Researcher: The target is ADP-ribose pyrophosphatase YjhB, of the NUDIX family.

Target sequence: MTYLPDDVYALIEESVPVLCVDFVPVRTNAQGREVGLILRDSPFGAVWCHLGGRVMRGETLVSALRRHASDTLDVDIAVDANAQPHHVYEWFPVELAPRDGTKHGQDPRKHSVGLSYVMEIIGEPAPRNEATAFGYFPVDDLPEPMWPGSEALVRHLLS

Starting minibinder sequence: VTEADLEELAERGYIDLRNGEIIDYKAAKARLRAFFRAQGLSEEEVRREASEAIREILQNPRPSWR

Here is the predicted structure of the unmutated complex.
């Protein structure tokens, strides 16, 4: 296993946009379409959020999605091996945020580009690691508070 | 939201859980808001307390919630 020193990792994250995958589990029941969200600790306190995270060097996008679904909820996902993102969404710390009206989410930790997906999950969600809870919510009645920008992403993806 | 609130919500049957999921989320949310409103809270406090209750219920489901 090859380690990079912590200061090298920190420098990389401060120097370049980080590639992430973002995803929203969906299901349909008698009450309509619902979206799956995790509750997590964050720079904003405990907030509801879509799922996702960094794509690691040597991972495909679908491999990163499967790893994050497994790590966060102990579930599999219903996606094809070559699935392409439904949307691309940008995330900025406040000091780097665009002033030209570009829609974006907030992330005090890093500038990232999120390749965004919608899919069904397979298995019983068991929140772990960053997730302290999971729930399905009607798309027109999302829980509060949400990670800033996550609500807009979710509503766009399900529009 | 207090532990006493959560115990009373359980006793009243205001929350219906199945496999860790709140059944009929919109109706459950409305019942939670009515519960806190009856305590004399402002509408902003009602919203905050109901949201907190939802978080607690999903994080720490009680065996007594069906």
């Amino acid at each position: 296993m090859t380690y990079l020193p912590d200061d090298v990792y920190a420098l990389i994250e401060e120097s370049v946009p980080v590639l992430c995958v973002d995803f929203v589990p969906v299901r349909t029941n008698a009450q309509g379409r619902e979206v799956g969200l995790i509750l997590r600790d964050s720079p904003f306190g405990a907030v509801w959020c879509h799922l996702g995270g960094r794509v690691m060097r040597g991972e495909t996008l679908v491999s990163a999605l499967r790893r994050h679904a497994s790590d966060t909820l102990d579930v599999d996902i219903a996606v094809d091996a070559n699935a392409q993102p439904h949307h691309v969404y940008e995330w900025f710390p406040v000091e780097l945020a665009p002033r030209d009206g570009t829609k974006h989410g907030q992330d005090p930790r890093k500038h990232s580009v999120g390749l965004s997906y919608v899919m069904e999950i397979i298995g019983e969600p068991a929140p772990r690691n960053e997730a302290t809870a999971f729930g399905y919510f009607p798309v027109d009645d999302l829980p509060e508070p949400m990670w800033p920008g996550s609500e807009a992403l979710v509503r766009h993806l399900l529009s | 939201v207090t532990e006493a609130d959560l115990e009373e919500l359980a006793e009243r049957g205001y929350i219906d859980l199945r496999n860790g999921e709140i059944i009929d989320y919109k109706a459950a949310k409305a019942r939670l808001r009515a519960f806190f409103r009856a305590q004399g809270l402002s509408e902003e406090e009602v919203r905050r307390e109901a949201s907190e209750a939802i978080r607690e219920i999903l994080q720490n489901p009680r065996p007594s919630w069906r």

Modeller: Every structure and outcome here is computed rather than measured.

Researcher: Does changing the binder's Y to K at position 25 and R to Q at position 31 sacrifice predicted binding strength?

Modeller: Yes, a great deal. The mutant cannot be placed reliably on the target. In binder helix 2, Y25 rests against target F137 and P138, while R31 has no steady contact, so losing the ring is the likelier cause.

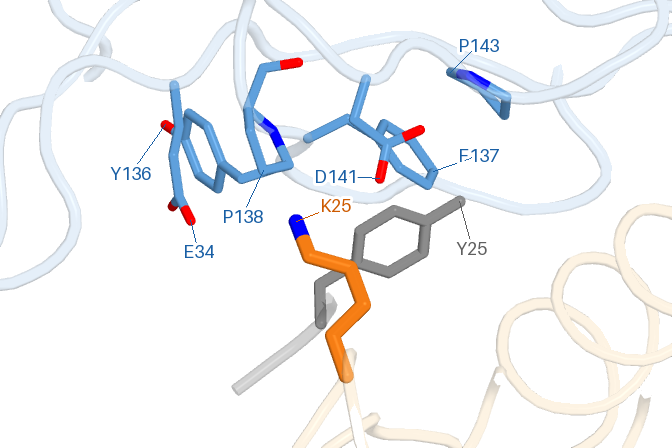
Y to K at position 25, overlaid on the earlier pose, with the old side chain gray, the new orange, and target residues including F137 and P138 blue. Only one of the repeated predictions is pictured each time, with dashes for its possible hydrogen bonds; the description keeps to bonds found in a majority of the models.

Researcher: Does I to L at position 23 reduce predicted binding?

Modeller: No, it increases it, making this the running best. This loop residue goes from no steady contact to grazing target Q31. Elsewhere, binder Y25 and K26 gain packing against target D141, and binder S51 hydrogen-bonds to target E144's backbone. Binder E21 loses its salt bridge to target R27, and binder K29 and R47 lose packing. The benefit may therefore be indirect.

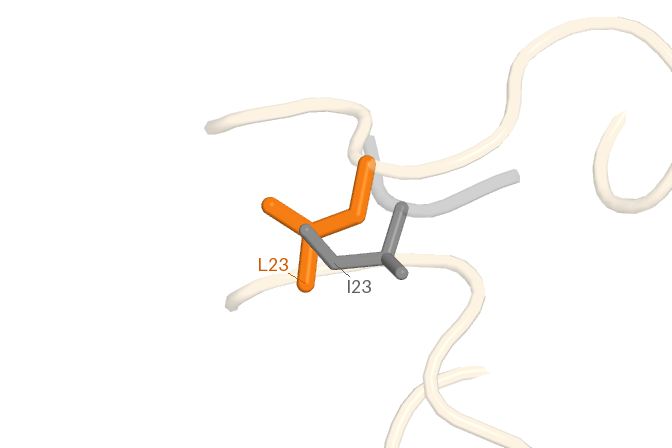
I to L at position 23, with no target residue near enough to draw.

Researcher: What does D to L at position 24 do to predicted affinity?

Modeller: It reduces it sharply, leaving no dependable binding arrangement. Binder D24 only brushes target Q31, so contacts explain little. The loop may need a polar residue here.

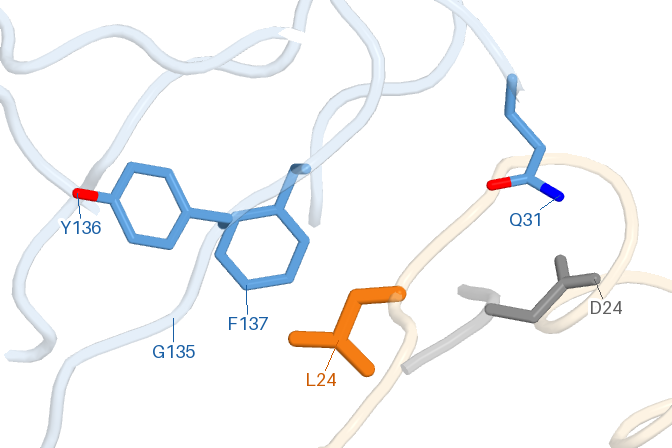
D to L at position 24, overlaid on the earlier pose near target Q31 and F137.

Researcher: Imagine a mutant differing from the running best only by K to R at position 29. How does its predicted affinity compare?

Modeller: It is far lower. Binder K29 forms a salt bridge with target D141, but with arginine the binder's placement becomes uncertain. Charge is conserved, so side-chain size or geometry probably matters.

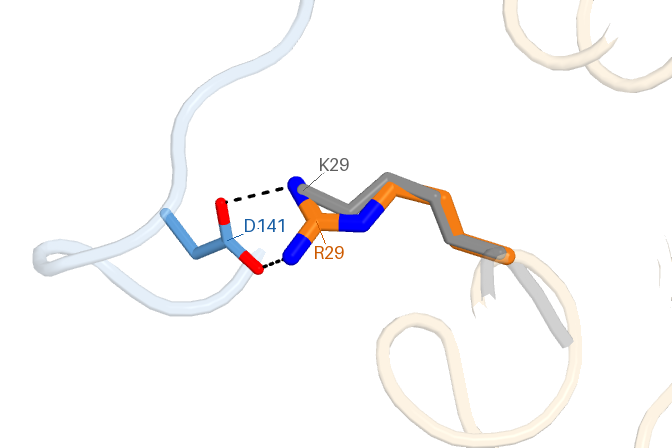
K to R at position 29, beside target D141.

Researcher: Is predicted binding preserved, improved or reduced following K to Y at position 26, L to V at position 58 and Q to F at position 59?

Modeller: Greatly reduced, with no convincing complex. Binder K26 normally pairs with target D140, while in helix 3, binder L58 meets target W48 and G135, and binder Q59 hydrogen-bonds to target T132. Any of these edits could be responsible.

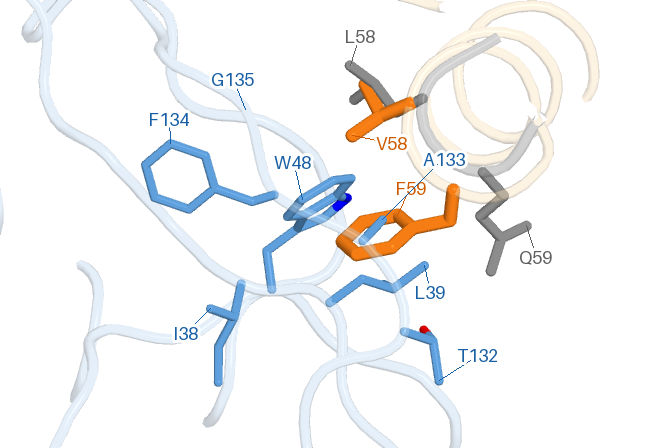
Q to F at position 59 and L to V at position 58, overlaid on the earlier pose near target L39, W48 and T132.

Researcher: Do Y to R at position 25 and K to Y at position 29 sacrifice predicted strength?

Modeller: Yes, heavily, and no reliable fit emerges. The edits remove both the ring lying against target F137 and P138 and the charge paired with target D141. Either loss may matter.

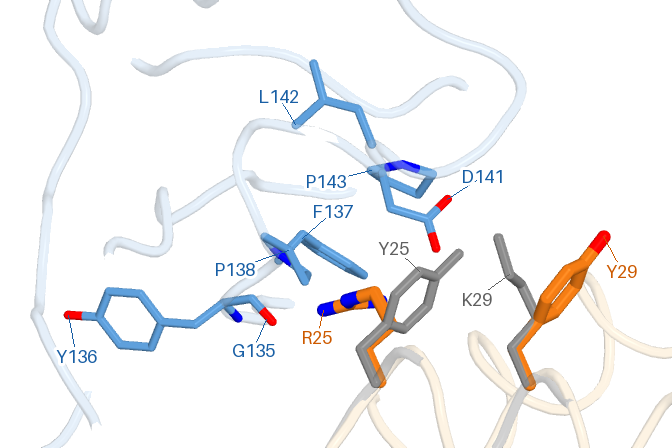
Y to R at position 25 and K to Y at position 29, overlaid on the earlier pose near target F137, P138 and D141.

Researcher: Do E to D at position 11, N to K at position 19 and D to N at position 24 reduce predicted binding?

Modeller: No, they increase it, and all three carry forward. Binder position 11, in helix 1, still has no steady contact. Binder K19 newly grazes target E124, and binder N24 sits more fully against target Q31. A less negative loop may suit this acidic site, but no edit is isolated.

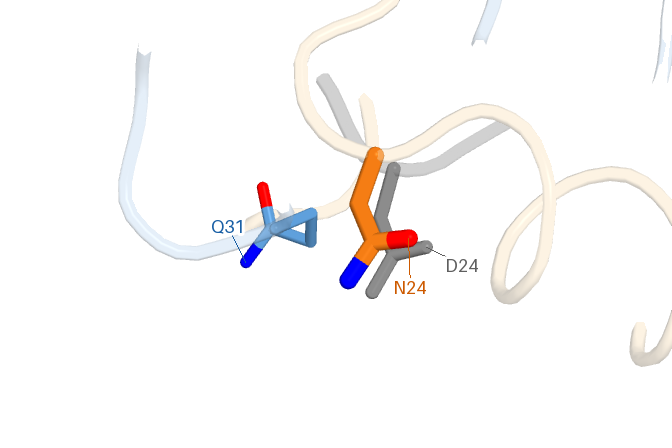
D to N at position 24, beside target Q31.

Researcher: What do E to R at position 21 and Y to I at position 25 do to expected affinity?

Modeller: They reduce it greatly, leaving the placement unclear. Reversing binder E21's charge might ease repulsion from target E124, but branched isoleucine may be a poor substitute for the flat ring against target F137 and P138.

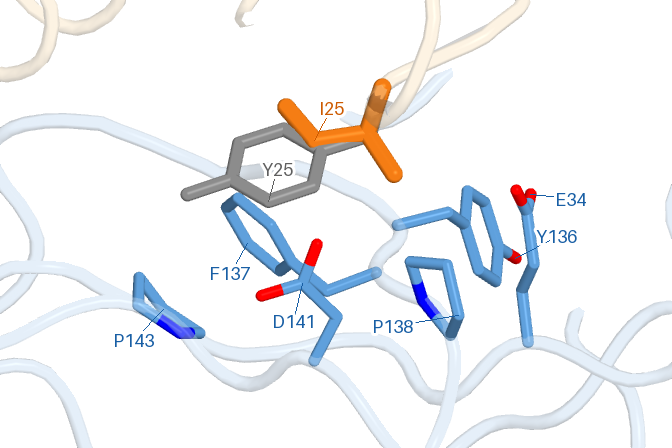
Y to I at position 25, overlaid on the earlier pose near target F137, P138 and D141.

Researcher: Imagine the running best with I to D at position 22, R to L at position 55 and L to M at position 58. How does modelled affinity compare?

Modeller: It is much lower, without a trustworthy complex. Beforehand, binder I22's backbone hydrogen-bonds to target R27, binder R55 meets target L39, and binder L58 nestles against target W48, F134 and G135. The effects cannot be separated.

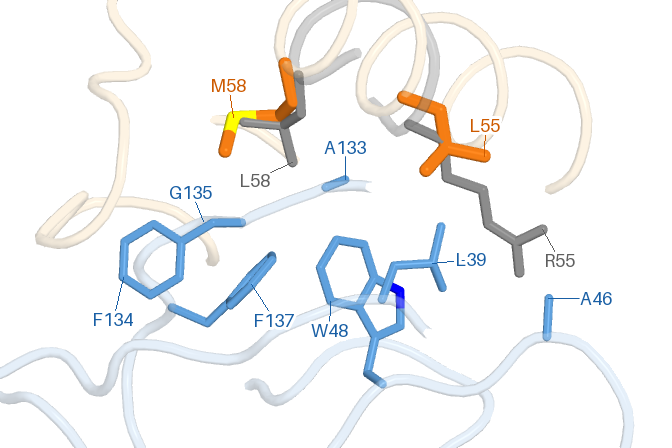
L to M at position 58 and R to L at position 55, overlaid on the earlier pose near target L39 and W48.

Researcher: Is predicted binding preserved, improved or reduced following Q to R at position 39?

Modeller: Roughly preserved, and the running best stays. Neither side chain at this helix 2 position steadily touches the target, which probably explains the tolerance.

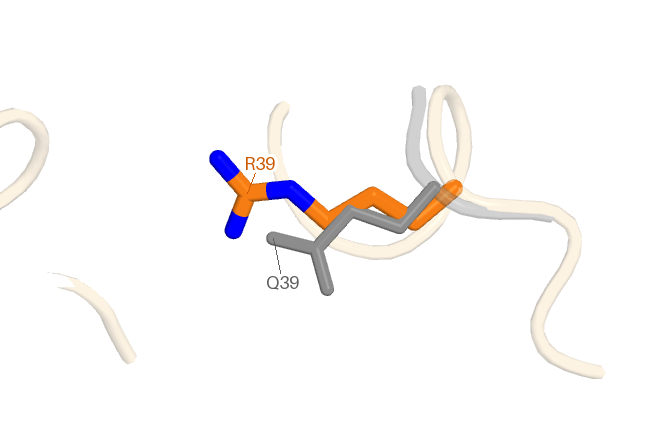
Q to R at position 39, with no target residue near enough to draw.

Researcher: Do N to T at position 24 and Y to S at position 25 sacrifice computed binding strength?

Modeller: Yes, severely, and the binder finds no clear seat. Serine is probably too small to cover target F137, P138 and D141 as tyrosine does, though altering the contact with target Q31 may contribute.

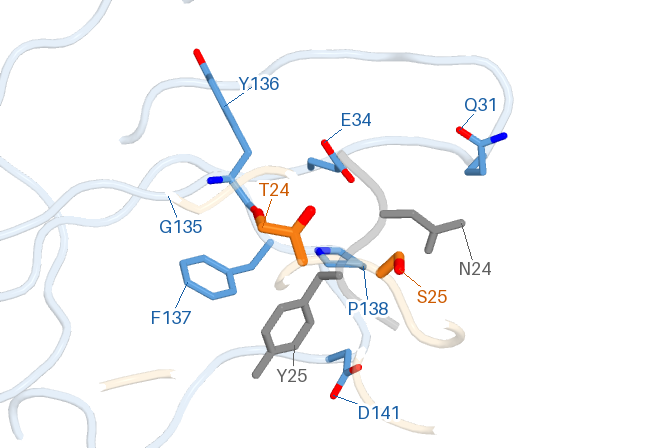
Y to S at position 25 and N to T at position 24, near target Q31, F137 and P138.

Researcher: Does K to M at position 26 reduce predicted binding?

Modeller: Yes, greatly. Methionine still touches target D141, but loses lysine's packing against target P138 and its salt bridge with target D140. Since their lengths are similar, the positive charge appears important.

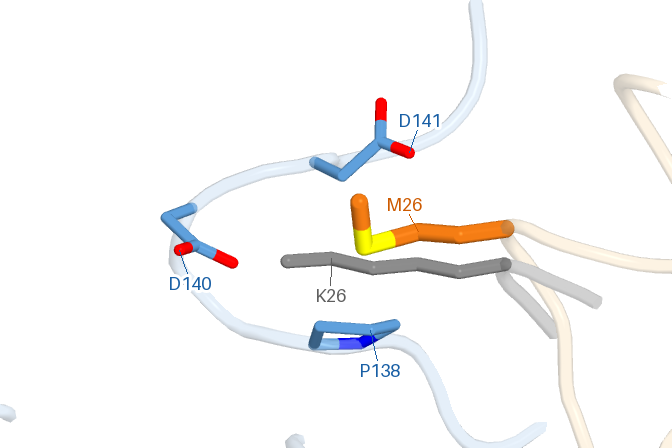
K to M at position 26, beside target P138, D140 and D141.

Researcher: What do I to V at position 22 and K to A at position 29 do to predicted affinity?

Modeller: They lower it steeply, with no dependable fit. Valine could in principle keep the backbone bond to target R27, whereas alanine cannot form a salt bridge with target D141, making position 29 the stronger suspect.

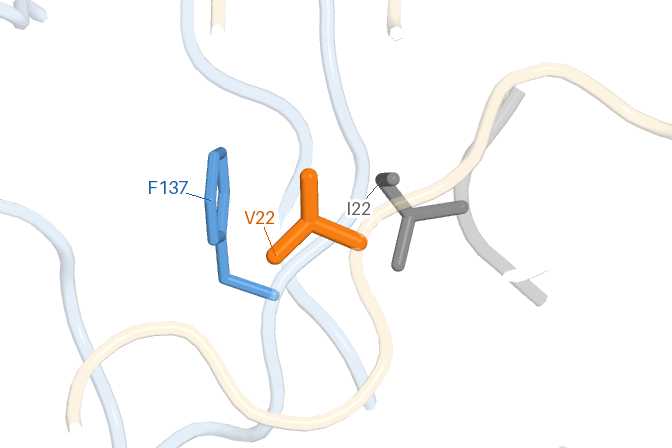
I to V at position 22, near target F137.

Researcher: Suppose the only edits are E to R at position 21 and I to K at position 22. How does expected affinity compare?

Modeller: It is far below the running best, and the complex is uncertain. Removing the like charge near target E124 should help, and lysine retains a backbone that could bond to target R27, so these contacts don't explain the drop.

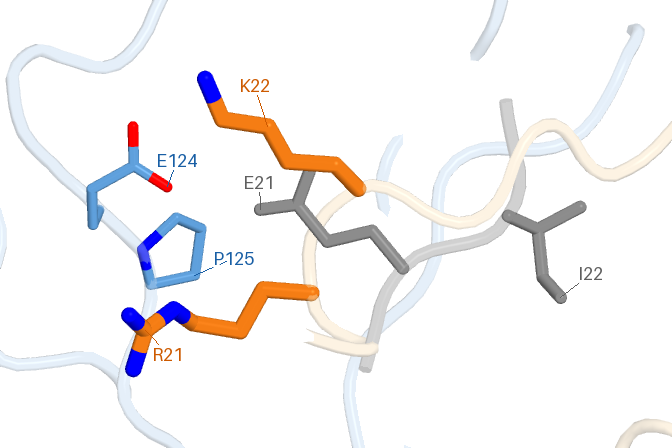
E to R at position 21 and I to K at position 22, near target E124 and P125.

Researcher: Is modelled binding preserved, improved or reduced following S to H at position 51 and Q to N at position 59?

Modeller: Strongly reduced, with no reliable placement. In the running best, binder S51 skims target E144 and binder Q59 lies against target A133. Histidine may crowd the interface, or the shorter asparagine may fail to reach.

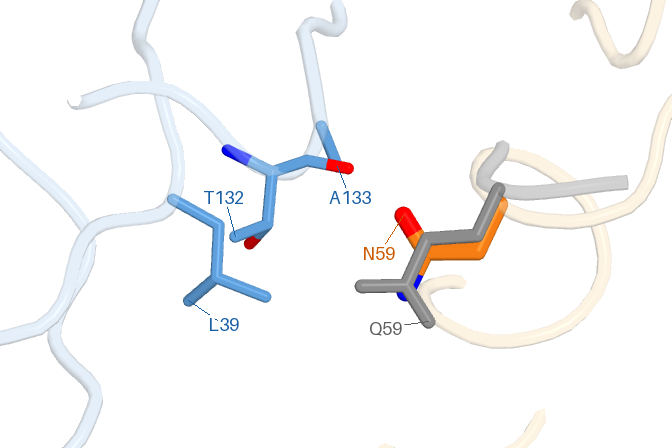
Q to N at position 59, near target L39, T132 and A133.

Researcher: Do N to H at position 24 and R to H at position 55 sacrifice predicted strength?

Modeller: Yes, by a wide margin, leaving no credible arrangement. Rigid rings may fit poorly where binder N24 meets target Q31 or where binder R55 meets target L39.

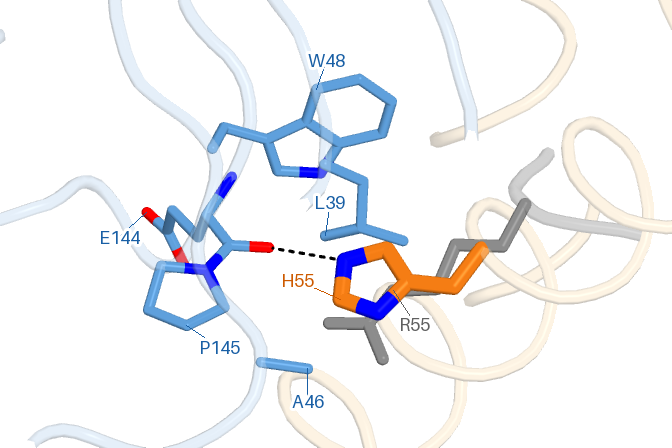
R to H at position 55, near target L39 and W48.

Researcher: Do Y to M at position 25 and L to Y at position 58 reduce predicted binding?

Modeller: Yes, they reduce it. Binder M25 keeps contact with target F137 and P138 but not D141. Binder Y58 trades target W48 for F137 and a hydrogen bond to target Y136's backbone. Although binder K29 and R55 gain packing, binder K26 loses its packing and its salt bridge to target D140, which may outweigh those gains.

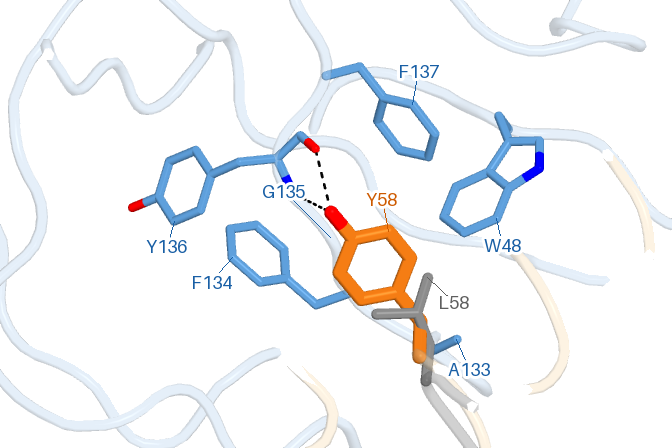
L to Y at position 58, near target W48, Y136 and F137.

Researcher: What do R to I at position 55 and S to D at position 64 do to predicted affinity?

Modeller: They raise it greatly, and both are kept. Binder I55 contacts target W48 as well as L39, whereas arginine contacts only L39. Binder loop position 64 has no steady contact before or after. Isoleucine plausibly suits this hydrophobic patch, though its effect isn't isolated, and the mutant with leucine here, alongside other edits, fares badly.

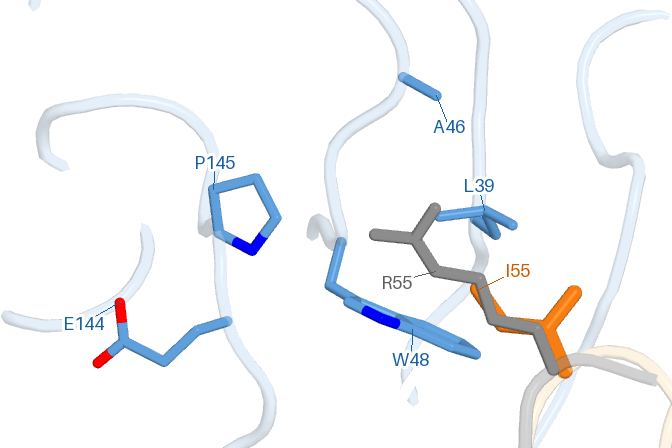
R to I at position 55, near target L39 and W48.

Researcher: Which design is best overall?

Modeller: That last mutant, with predicted binding far better than the start. It carries D11, K19, L23, N24, I55 and D64.

Final sequence: VTEADLEELADRGYIDLRKGEILNYKAAKARLRAFFRAQGLSEEEVRREASEAIIEILQNPRPDWR

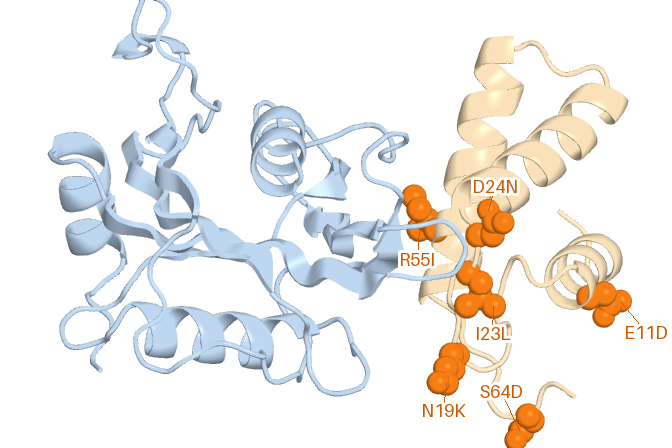
The final complex, with the target pale blue, the binder pale orange and side chains differing from the start as orange spheres.

Researcher: What does this target want from a binder?

Modeller: On binder helix 2, the predictions favor tyrosine at 25 against target F137 and P138, with lysines at 26 and 29 pairing with target D140 and D141, respectively. On helix 3, they favor aliphatic I55 and L58 around target W48, plus Q59 hydrogen-bonding to target T132's backbone. In the binder loop, they favor leucine at 23 and a small polar residue such as N24 against target Q31, with binder I22's backbone bonded to target R27.

Single edits argue against leucine at 24, methionine at 26 and even arginine at 29. Every mutant replacing binder I22, Y25, L58 or Q59 is also predicted to bind worse, although that evidence comes only from combined edits.